# Mutating an antibody Fv against a Wolbachia tetratricopeptide repeat protein

The target was a tetratricopeptide repeat protein from an unclassified Wolbachia, possibly a single domain of it.

Target sequence: MFSRSLTGSKKHYDSDHFEIVKPLANLGTVYGTLGDPQKAKELFERALPIFEKHYGSGHVQVAKLLANLGIAYGALGDHKKQEELLEQALPIFEKHYGPDHPEVAKLLAELDDI

Starting Fv, with VH and VL each numbered sequentially: VH: QVQLQESGPGLVKPSETLSLTCTVSGGSISSRGYSWGWIRQPPGKGLEWIGSISSSGITSYNPSLKSRVTISVDTSKNQFSLKMNSMTAADTAVYYCARHRLFYDKRSGSEFYNYIDYWGQGTLVTVSS VL: QSALTQPPSVSGAPGQRVAISCTGSSADVENIDNFHWYQQLPRTAPKLLIYGNSNRPSGVPDRFSGSQSGTSASLVITGLQPEDEADYFCQSYAYNISLYVFGTGTKVTVL

Folding the sequences together gives this model.
């Protein structure tokens, strides 16, 4: 029998935390487009651990966030971190889309530019 | 210059498993942007894609063959392999290994190209008692 | 349907122009990106001739050209030479079903 006080509190907190953080990832993308990679990086870094807890580290939504964070690091001049994050996203993209899919090809092109 | 060479038996008995290996030279099978795969051609006929494996080890197979096919890689030998179960006379063909190029052309407004840039010489596999 | 249709054969005299069509069904074309072409000389493996509709790899003569219009692609050989006698295959990739799709093939005969 499921315990109301313990499991209920944990589920409620985790759900609410993700719903607050989800818009921050979207806002990070907007700041990246506007040419503010530092702000984009900060927003993606805040969102990432909560996305990982919500979806699991092998989920495509986490991989998309890793890729966006990597691009932000690259715009800030940290190409080693960019490569590391894009490489982490790559097998997740391949499993989700298929290894020969355009989304995988786009990610590979970003890696090739480094 | 990348080269691919098939090896394996030229004769397979009906119902048995085909096992082919492709040895890659002049380049690494671990290079990103490529998949490594197999294509076959029955004598006097067209080309049929069998499947491929990415540098990360993720496979993709022709749905019509998927239940019988396994593609694998051995990075220490710079080789990849094909196993195809339950062979029949209809599987008699020249089998080619091939490097698949995955290219995203940023210059042309996001064109995506998925093609074979290098082929092996091919090996004839005959299915007969 | 996942096949790309080509005429079984075309022919021309040396110096002439020949064209090879490659046509997919509307379902396959909506999910294909670009067309690529391979030349298969007698008793040899195929070789890449054209990629991305119209790009020639290094070493392919400029008498070979490719184009795409709507649901069809075309390979044109101008100044036809005896060594151009071969089978020619188009290919595309249907990304929604993760399938490399080859054309039915065209034999070019030089008269």
């Amino acid at each position: 029998m499921f315990s109301r006080s313990l499991t209920g509190s944990k589920k409620h907190y985790d759900s609410d935390h993700f719903e607050i953080v989800k818009p921050l990832a979207n806002l990070g993308t907007v700041y990246g487009t506007l040419g503010d990679p530092q702000k984009a990086k900060e927003l993606f870094e805040r969102a990432l651990p909560i996305f990982e807890k919500h979806y699991g580290s092998g989920h495509v939504q986490v991989a998309k966030l890793l890729a966006n964070l990597g691009i932000a690091y690259g715009a800030l001049g940290d190409h080693k971190k960019q490569e590391e994050l894009l490489e982490q996203a790559l097998p997740i993209f391949e499993k989700h889309y298929g290894p020969d899919h355009p989304e995988v090809a786009k990610l590979l092109a970003e890696l090739d530019d480094i | 210059q990348v080269q691919l060479q098939e090896s394996g038996p030229g004769l397979v008995k009906p119902s048995e498993t085909l096992s082919l290996t492709c040895t890659v030279s002049g380049g690494s099978i671990s290079s990103r942007g490529y998949s490594w795969g197999w294509i076959r051609q029955p004598p006097g006929k067209g080309l049929e894609w069998i499947g491929s494996i990415s540098s990360s080890g993720i496979t993709s197979y022709n749905p019509s063959l998927k239940s019988r096919v396994t593609i694998s890689v051995d990075t220490s030998k710079n080789q990849f392999s094909l196993k195809m179960n339950s062979m029949t006379a209809a599987d008699t063909a020249v089998y080619y290994c091939a490097r698949h190029r995955l290219f995203y052309d940023k210059r042309s407004g996001s064109e995506f190209y998925n093609y074979i840039d290098y082929w092996g010489q091919g090996t004839l596999v005959t299915v007969s008692s | 349907q996942s096949a790309l249709t080509q005429p079984p054969s075309v022919s021309g005299a040396p110096g002439q122009r020949v064209a090879i069509s490659c046509t997919g069904s509307s379902a396959d074309v909506e999910n294909i990106d670009n067309f690529h072409w391979y030349q298969q000389l007698p008793r040899t493996a195929p070789k890449l001739l054209i990629y991305g509709n119209s790009n020639r790899p290094s070493g392919v003569p400029d008498r070979f050209s490719g184009s795409q219009s709507g649901t069809s692609a075309s390979l044109v050989i101008t100044g036809l030479q005896p060594e151009d006698e071969a089978d020619y295959f188009c290919q595309s990739y249907a990304y929604n079903i993760s399938l490399y799709v080859f054309g039915t093939g065209t034999k070019v005969t030089v008269l």

Nothing was measured at the bench: all structures and effects on binding are computed predictions.

## Around the target's Asp100 loop

Step 1, VH Ser52→Arg + VH Asn114→Val, ranked about level with the start. Arg52 replaced serine's hydrogen bond to target Asp100 with a salt bridge and lay against target Pro99. Val114 touched Asp100 but could not keep asparagine's bond to its backbone, and VH Ser35 also lost its bond to that residue. Gains and losses may have cancelled, and the start remained the working design.

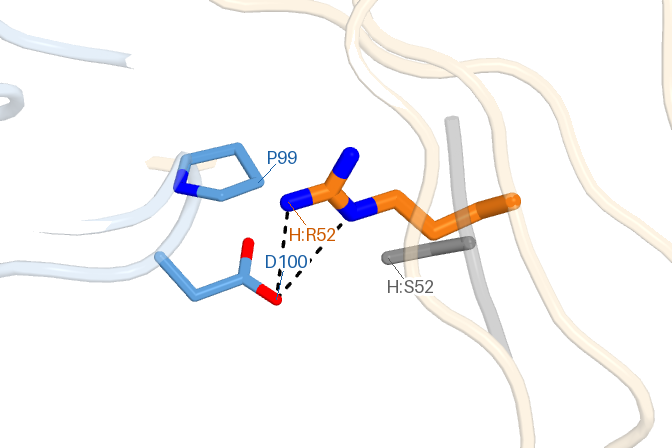
VH Ser52→Arg near target Pro99 and Asp100, with the old side chain gray, the new one orange and target residues blue. Dashes in these pictures mark polar contacts in a single prediction; the text counts only contacts that most of the models share.

Step 2, VH Ser52→Ile + VH Ser60→Pro + VL Tyr95→His + VL Tyr100→Phe, was predicted to bind worse and was dropped. The model could not place this variant reliably, so its contacts were unknown. The mutations removed the hydroxyls through which VH Ser52 and VL Tyr100 had bonded to target Asp100, a possible cause, though none was tested alone here.

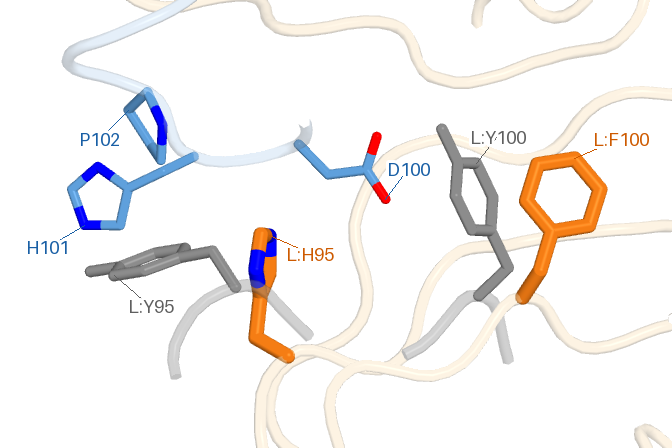
VL Tyr95→His + VL Tyr100→Phe with target Asp100, His101 and Pro102.

In step 3, VL Ser98→Asn ranked higher and became the working design. The CDR-L3 serine had made no consistent contact, whereas asparagine formed a hydrogen bond to the backbone of target Tyr97. Its longer reach probably let it find a partner at the edge of the loop.

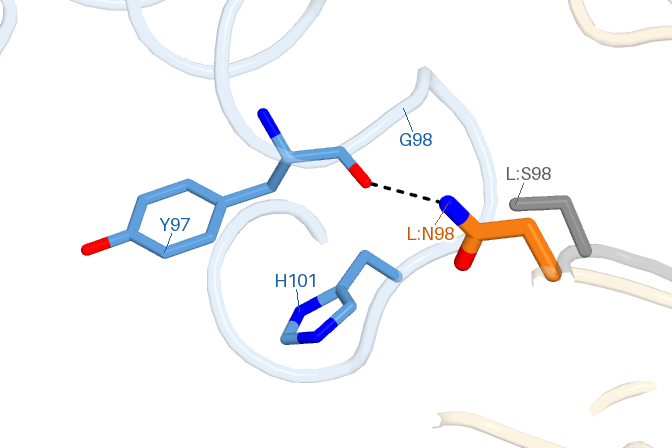
VL Ser98→Asn beside target Tyr97, Gly98 and His101.

Step 4, VL Tyr95→Ser, was superior by the score and was carried forward. Both residues rested against target Pro102, so the contacts did not explain the gain. That contact evidently did not require an aromatic ring.

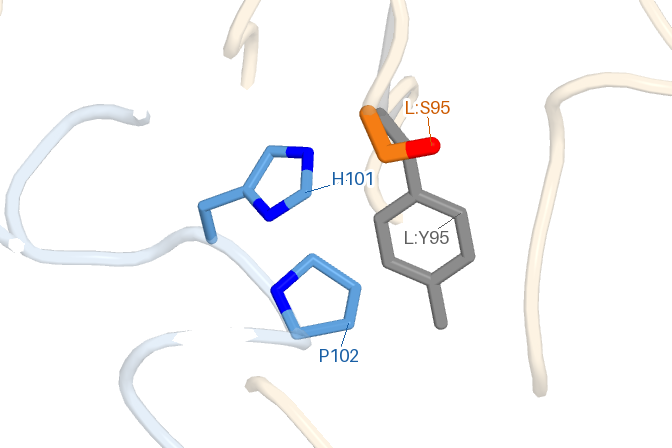
VL Tyr95→Ser next to target His101 and Pro102.

## The helices and the adjoining loop

Step 5, VH Arg32→Tyr + VH Phe112→Tyr, left the ranking essentially unchanged and was not kept. In CDR-H1, arginine had formed salt bridges with target Glu83 and Glu87. Tyrosine instead hydrogen-bonded to Glu87 and preserved the packing against target Leu108 and Leu111, suggesting that a positive charge was dispensable there. In CDR-H3, Tyr112 touched only target Pro102, where phenylalanine had also covered His101 and Ala105.

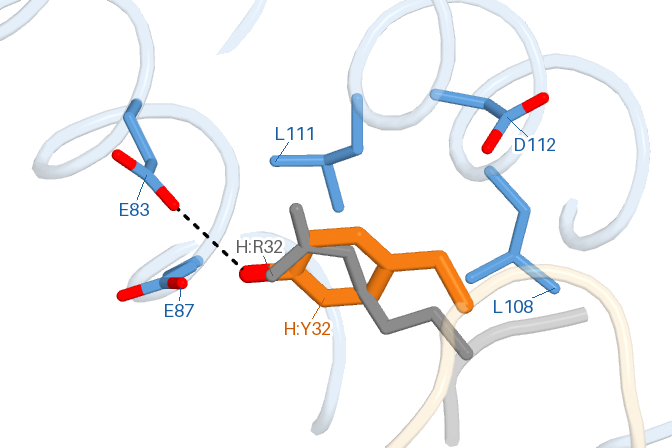
VH Arg32→Tyr among target Glu83, Glu87, Leu108, Leu111 and Asp112.

Step 6 tested VH Phe112→Tyr alone, and it too ranked alongside the working design, which stayed as it was. The ring's contact again narrowed to target Pro102, while VH Lys106 gained packing against target Asp113. Together with step 5, this implied that each tyrosine was roughly neutral.

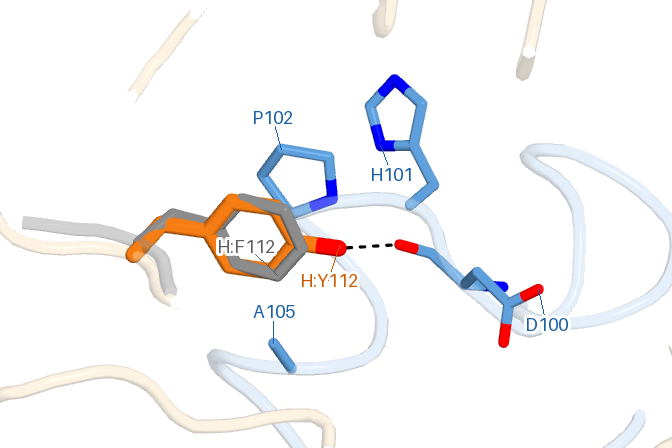
VH Phe112→Tyr with target Asp100, His101, Pro102 and Ala105.

Step 7, VH Ser52→Asp + VH Phe112→Val + VL Tyr93→Arg + VL Ser95→Asp, ranked far lower and was discarded. The Fv settled in a different pose. Asp52 paired with target Lys95 instead of Asp100, and Val112 retained only target His101. The new VL residues left target Asp100 and Pro102 and merely grazed His96. Repulsion between Asp52 and target Asp100 could have contributed, as could the missing rings.

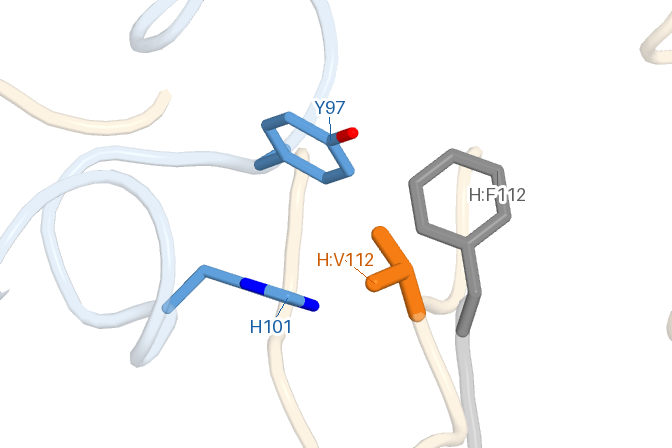
VH Phe112→Val near target Tyr97 and His101, with the old binder laid onto the new pose.

For step 8, VH Gly33→Trp + VH Tyr104→Thr, predicted binding was much worse, and the pair was dropped. Glycine had only brushed target Leu108, while tryptophan spread over Leu108, Leu111 and Asp112. Threonine, however, lost tyrosine's hold on target Ala105, Lys106 and Ala109, and VH Ser54 lost a hydrogen bond to target Glu94. Either the uncovered helix face or the replacement of a flexible glycine might have outweighed the added packing.

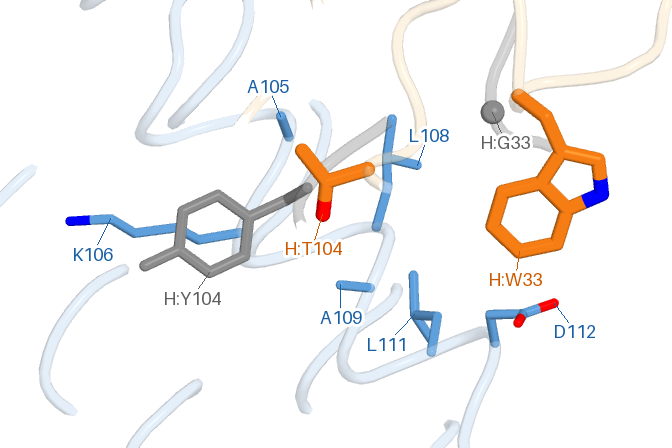
VH Gly33→Trp + VH Tyr104→Thr along target Ala105, Lys106, Leu108, Ala109, Leu111 and Asp112.

## CDR-H2 and its neighbours

Step 9, VH Ser54→His + VH Ile58→Ser + VL Tyr93→Ile + VL Ser95→Tyr, was far inferior by the score and was set aside. No trustworthy pose emerged. Previously, Ser54 had bonded to target Glu94, Ile58 had leaned on that same residue, and Tyr93 had lain against target Asp100. The set also undid step 4, so several causes were plausible.

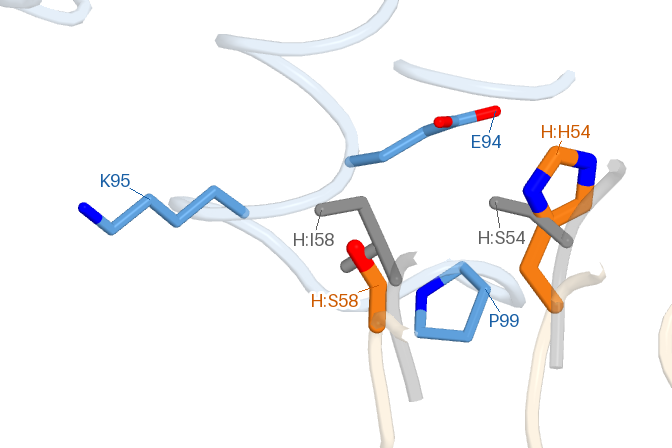
VH Ile58→Ser + VH Ser54→His by target Glu94, Lys95 and Pro99.

Step 10, VH Arg32→Tyr + VH Ser56→Arg + VH Ser60→Ala + VH Phe112→Tyr, was predicted to bind better and became the working design. Ser56 had scarcely reached target Glu94, but arginine formed a salt bridge with it and lay along target Leu90. Ala60 kept serine's contact with target Pro99. The tyrosines behaved much as in step 5, with Tyr32 also reaching target Asp112. Since that pair had been neutral, the new salt bridge was a likely contributor, although Arg56 was never isolated.

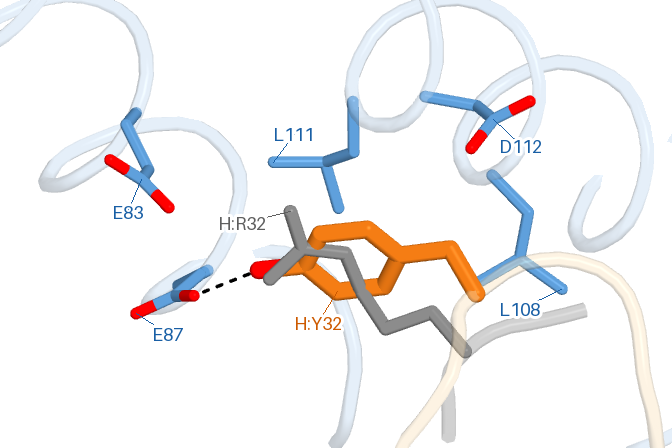
VH Arg32→Tyr facing target Glu83, Glu87, Leu108, Leu111 and Asp112.

Step 11, VH Thr59→Ser, made no appreciable difference to the ranking and was not adopted. Both side chains only skimmed target Pro99, so threonine's methyl group apparently mattered little.

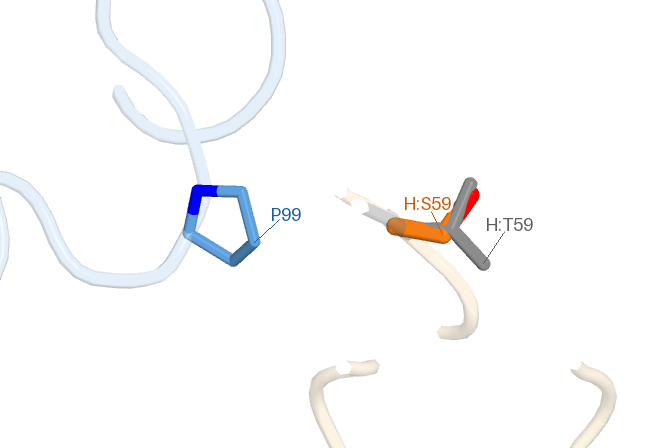
VH Thr59→Ser near target Pro99.

## The Asp100 loop from both chains

Step 12, VL Tyr93→Arg, ranked lower and was not kept. Arginine lay against target Asp100, as tyrosine had, but formed no salt bridge. Meanwhile VL Ser95 lost target Pro102, and VL Tyr100 lost its hydrogen bond to Asp100. A flat ring probably supported this arrangement better than a flexible, charged chain.

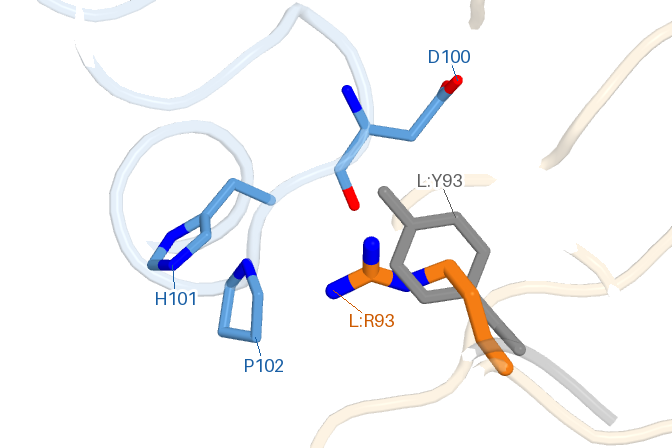
VL Tyr93→Arg with target Asp100, His101 and Pro102.

Step 13, VH Ser54→His + VH Ala60→Met, was predicted to bind far worse and was dropped. His54 gave up serine's bond to target Glu94, touching Pro99 and bonding to Asp100 instead. Met60 extended beyond Pro99 to Asp100 as well. VH Ser52 lost its own bond to Asp100, VH Arg56 its packing on Glu94, and VH Tyr32 its contact with target Leu108. The larger side chains seemed to crowd the loop. Both variants carrying His54 had fallen sharply, though neither tested it alone.

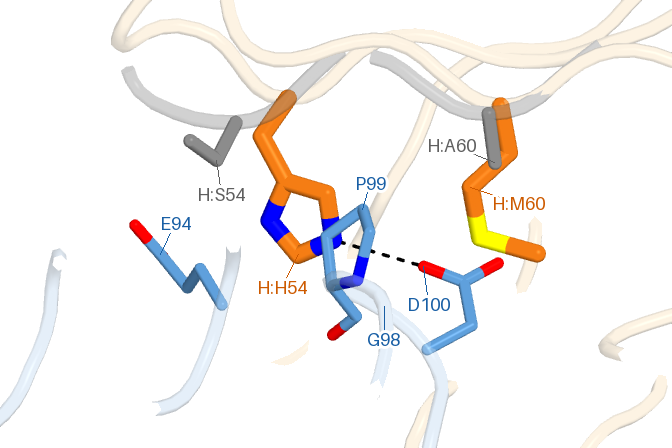
VH Ser54→His + VH Ala60→Met around target Glu94, Gly98, Pro99 and Asp100.

With step 14, VH Asn114→Ala + VL Tyr93→Phe, the design ranked higher, and both mutations were carried forward. Phe93 kept a ring against target Asp100. Alanine surrendered asparagine's bond to the Asp100 backbone, but VH Tyr112 took over that role and gained target His101 and Ala105. Trimming these side chains may have made room for it. The gain came despite lost hydrogen bonds from VL Asn98 to target Tyr97 and from VL Tyr100 to Asp100, and lost packing between VH Tyr104 and target Ala109.

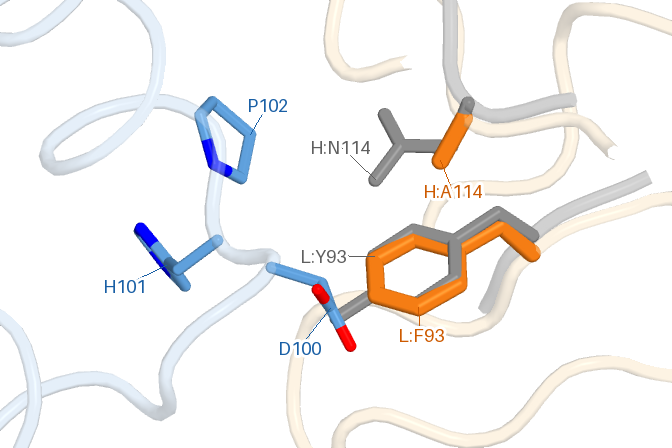
VL Tyr93→Phe + VH Asn114→Ala beside target Asp100, His101 and Pro102.

Step 15, VH Tyr104→Ile + VH Tyr112→Leu, was inferior by the score and was discarded. Ile104 still touched target Ala105 and Lys106. Leu112 held only target Pro102, losing His101, Ala105 and the bond to the Asp100 backbone. VH Lys106 also lost target Ala109 and its salt bridge to Glu110. At least one ring therefore appeared useful in seating CDR-H3.

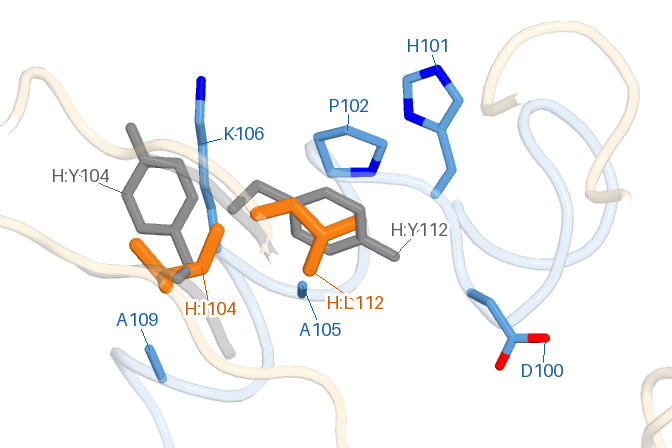
VH Tyr112→Leu + VH Tyr104→Ile with target Asp100, His101, Pro102, Ala105, Lys106 and Ala109.

Step 16, VL Tyr100→Phe, ranked about the same, so tyrosine stayed. Either ring rested on target Asp100, and VL Asn98 picked up a contact with target Gly98. The hydroxyl had stopped bonding to Asp100 in step 14, which probably explained why it could be spared.

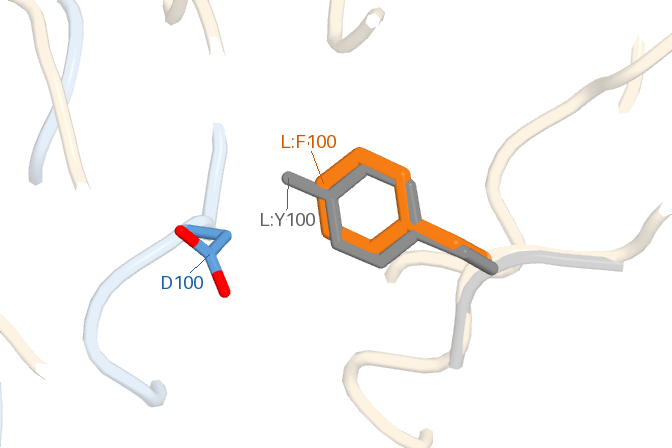
VL Tyr100→Phe against target Asp100.

## What the predictions favored

The best design was the one from step 14, which ranked far above the start and had a confidently modelled interface. It carried VH Tyr32, Arg56, Ala60, Tyr112 and Ala114, with VL Phe93, Ser95 and Asn98.

Final sequence: VH: QVQLQESGPGLVKPSETLSLTCTVSGGSISSYGYSWGWIRQPPGKGLEWIGSISSRGITAYNPSLKSRVTISVDTSKNQFSLKMNSMTAADTAVYYCARHRLFYDKRSGSEYYAYIDYWGQGTLVTVSS VL: QSALTQPPSVSGAPGQRVAISCTGSSADVENIDNFHWYQQLPRTAPKLLIYGNSNRPSGVPDRFSGSQSGTSASLVITGLQPEDEADYFCQSFASNINLYVFGTGTKVTVL

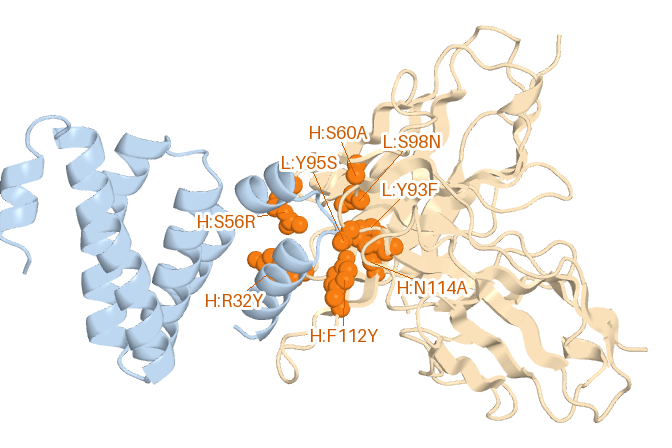
The final complex, with the target pale blue, the binder pale orange and side chains that differ from the start as orange spheres.

The predictions favored surrounding target Asp100 with neutral hydrogen-bonding groups and nonpolar surfaces. In the final model, VH Ser35, VH Ser52 and VL Asn98 bonded to it, with Asn98 and VH Tyr112 reaching its backbone. VH Leu102, VL Phe93 and VL Tyr100 packed around it. Small residues sufficed nearby, with VH Ala60 at target Pro99 and VL Ser95 at target Pro102.

On the helices, the preferred design met exposed acids with long basic side chains: VH Arg56 at target Glu94, supported by VH Ser54 and Ile58, and VH Lys106 at target Glu110 and Asp113. Aromatic rings covered the intervening surface, VH Tyr32 on target Leu108 and Leu111 and VH Tyr104 on target Ala105 and Lys106.

The predictions argued against arginine at VL 93, even beside an acidic residue. Less certainly, because these mutations came in groups, they disfavored aspartate or isoleucine at VH 52, added bulk at VH 54 and 60, and removing the rings at VH 104 and 112.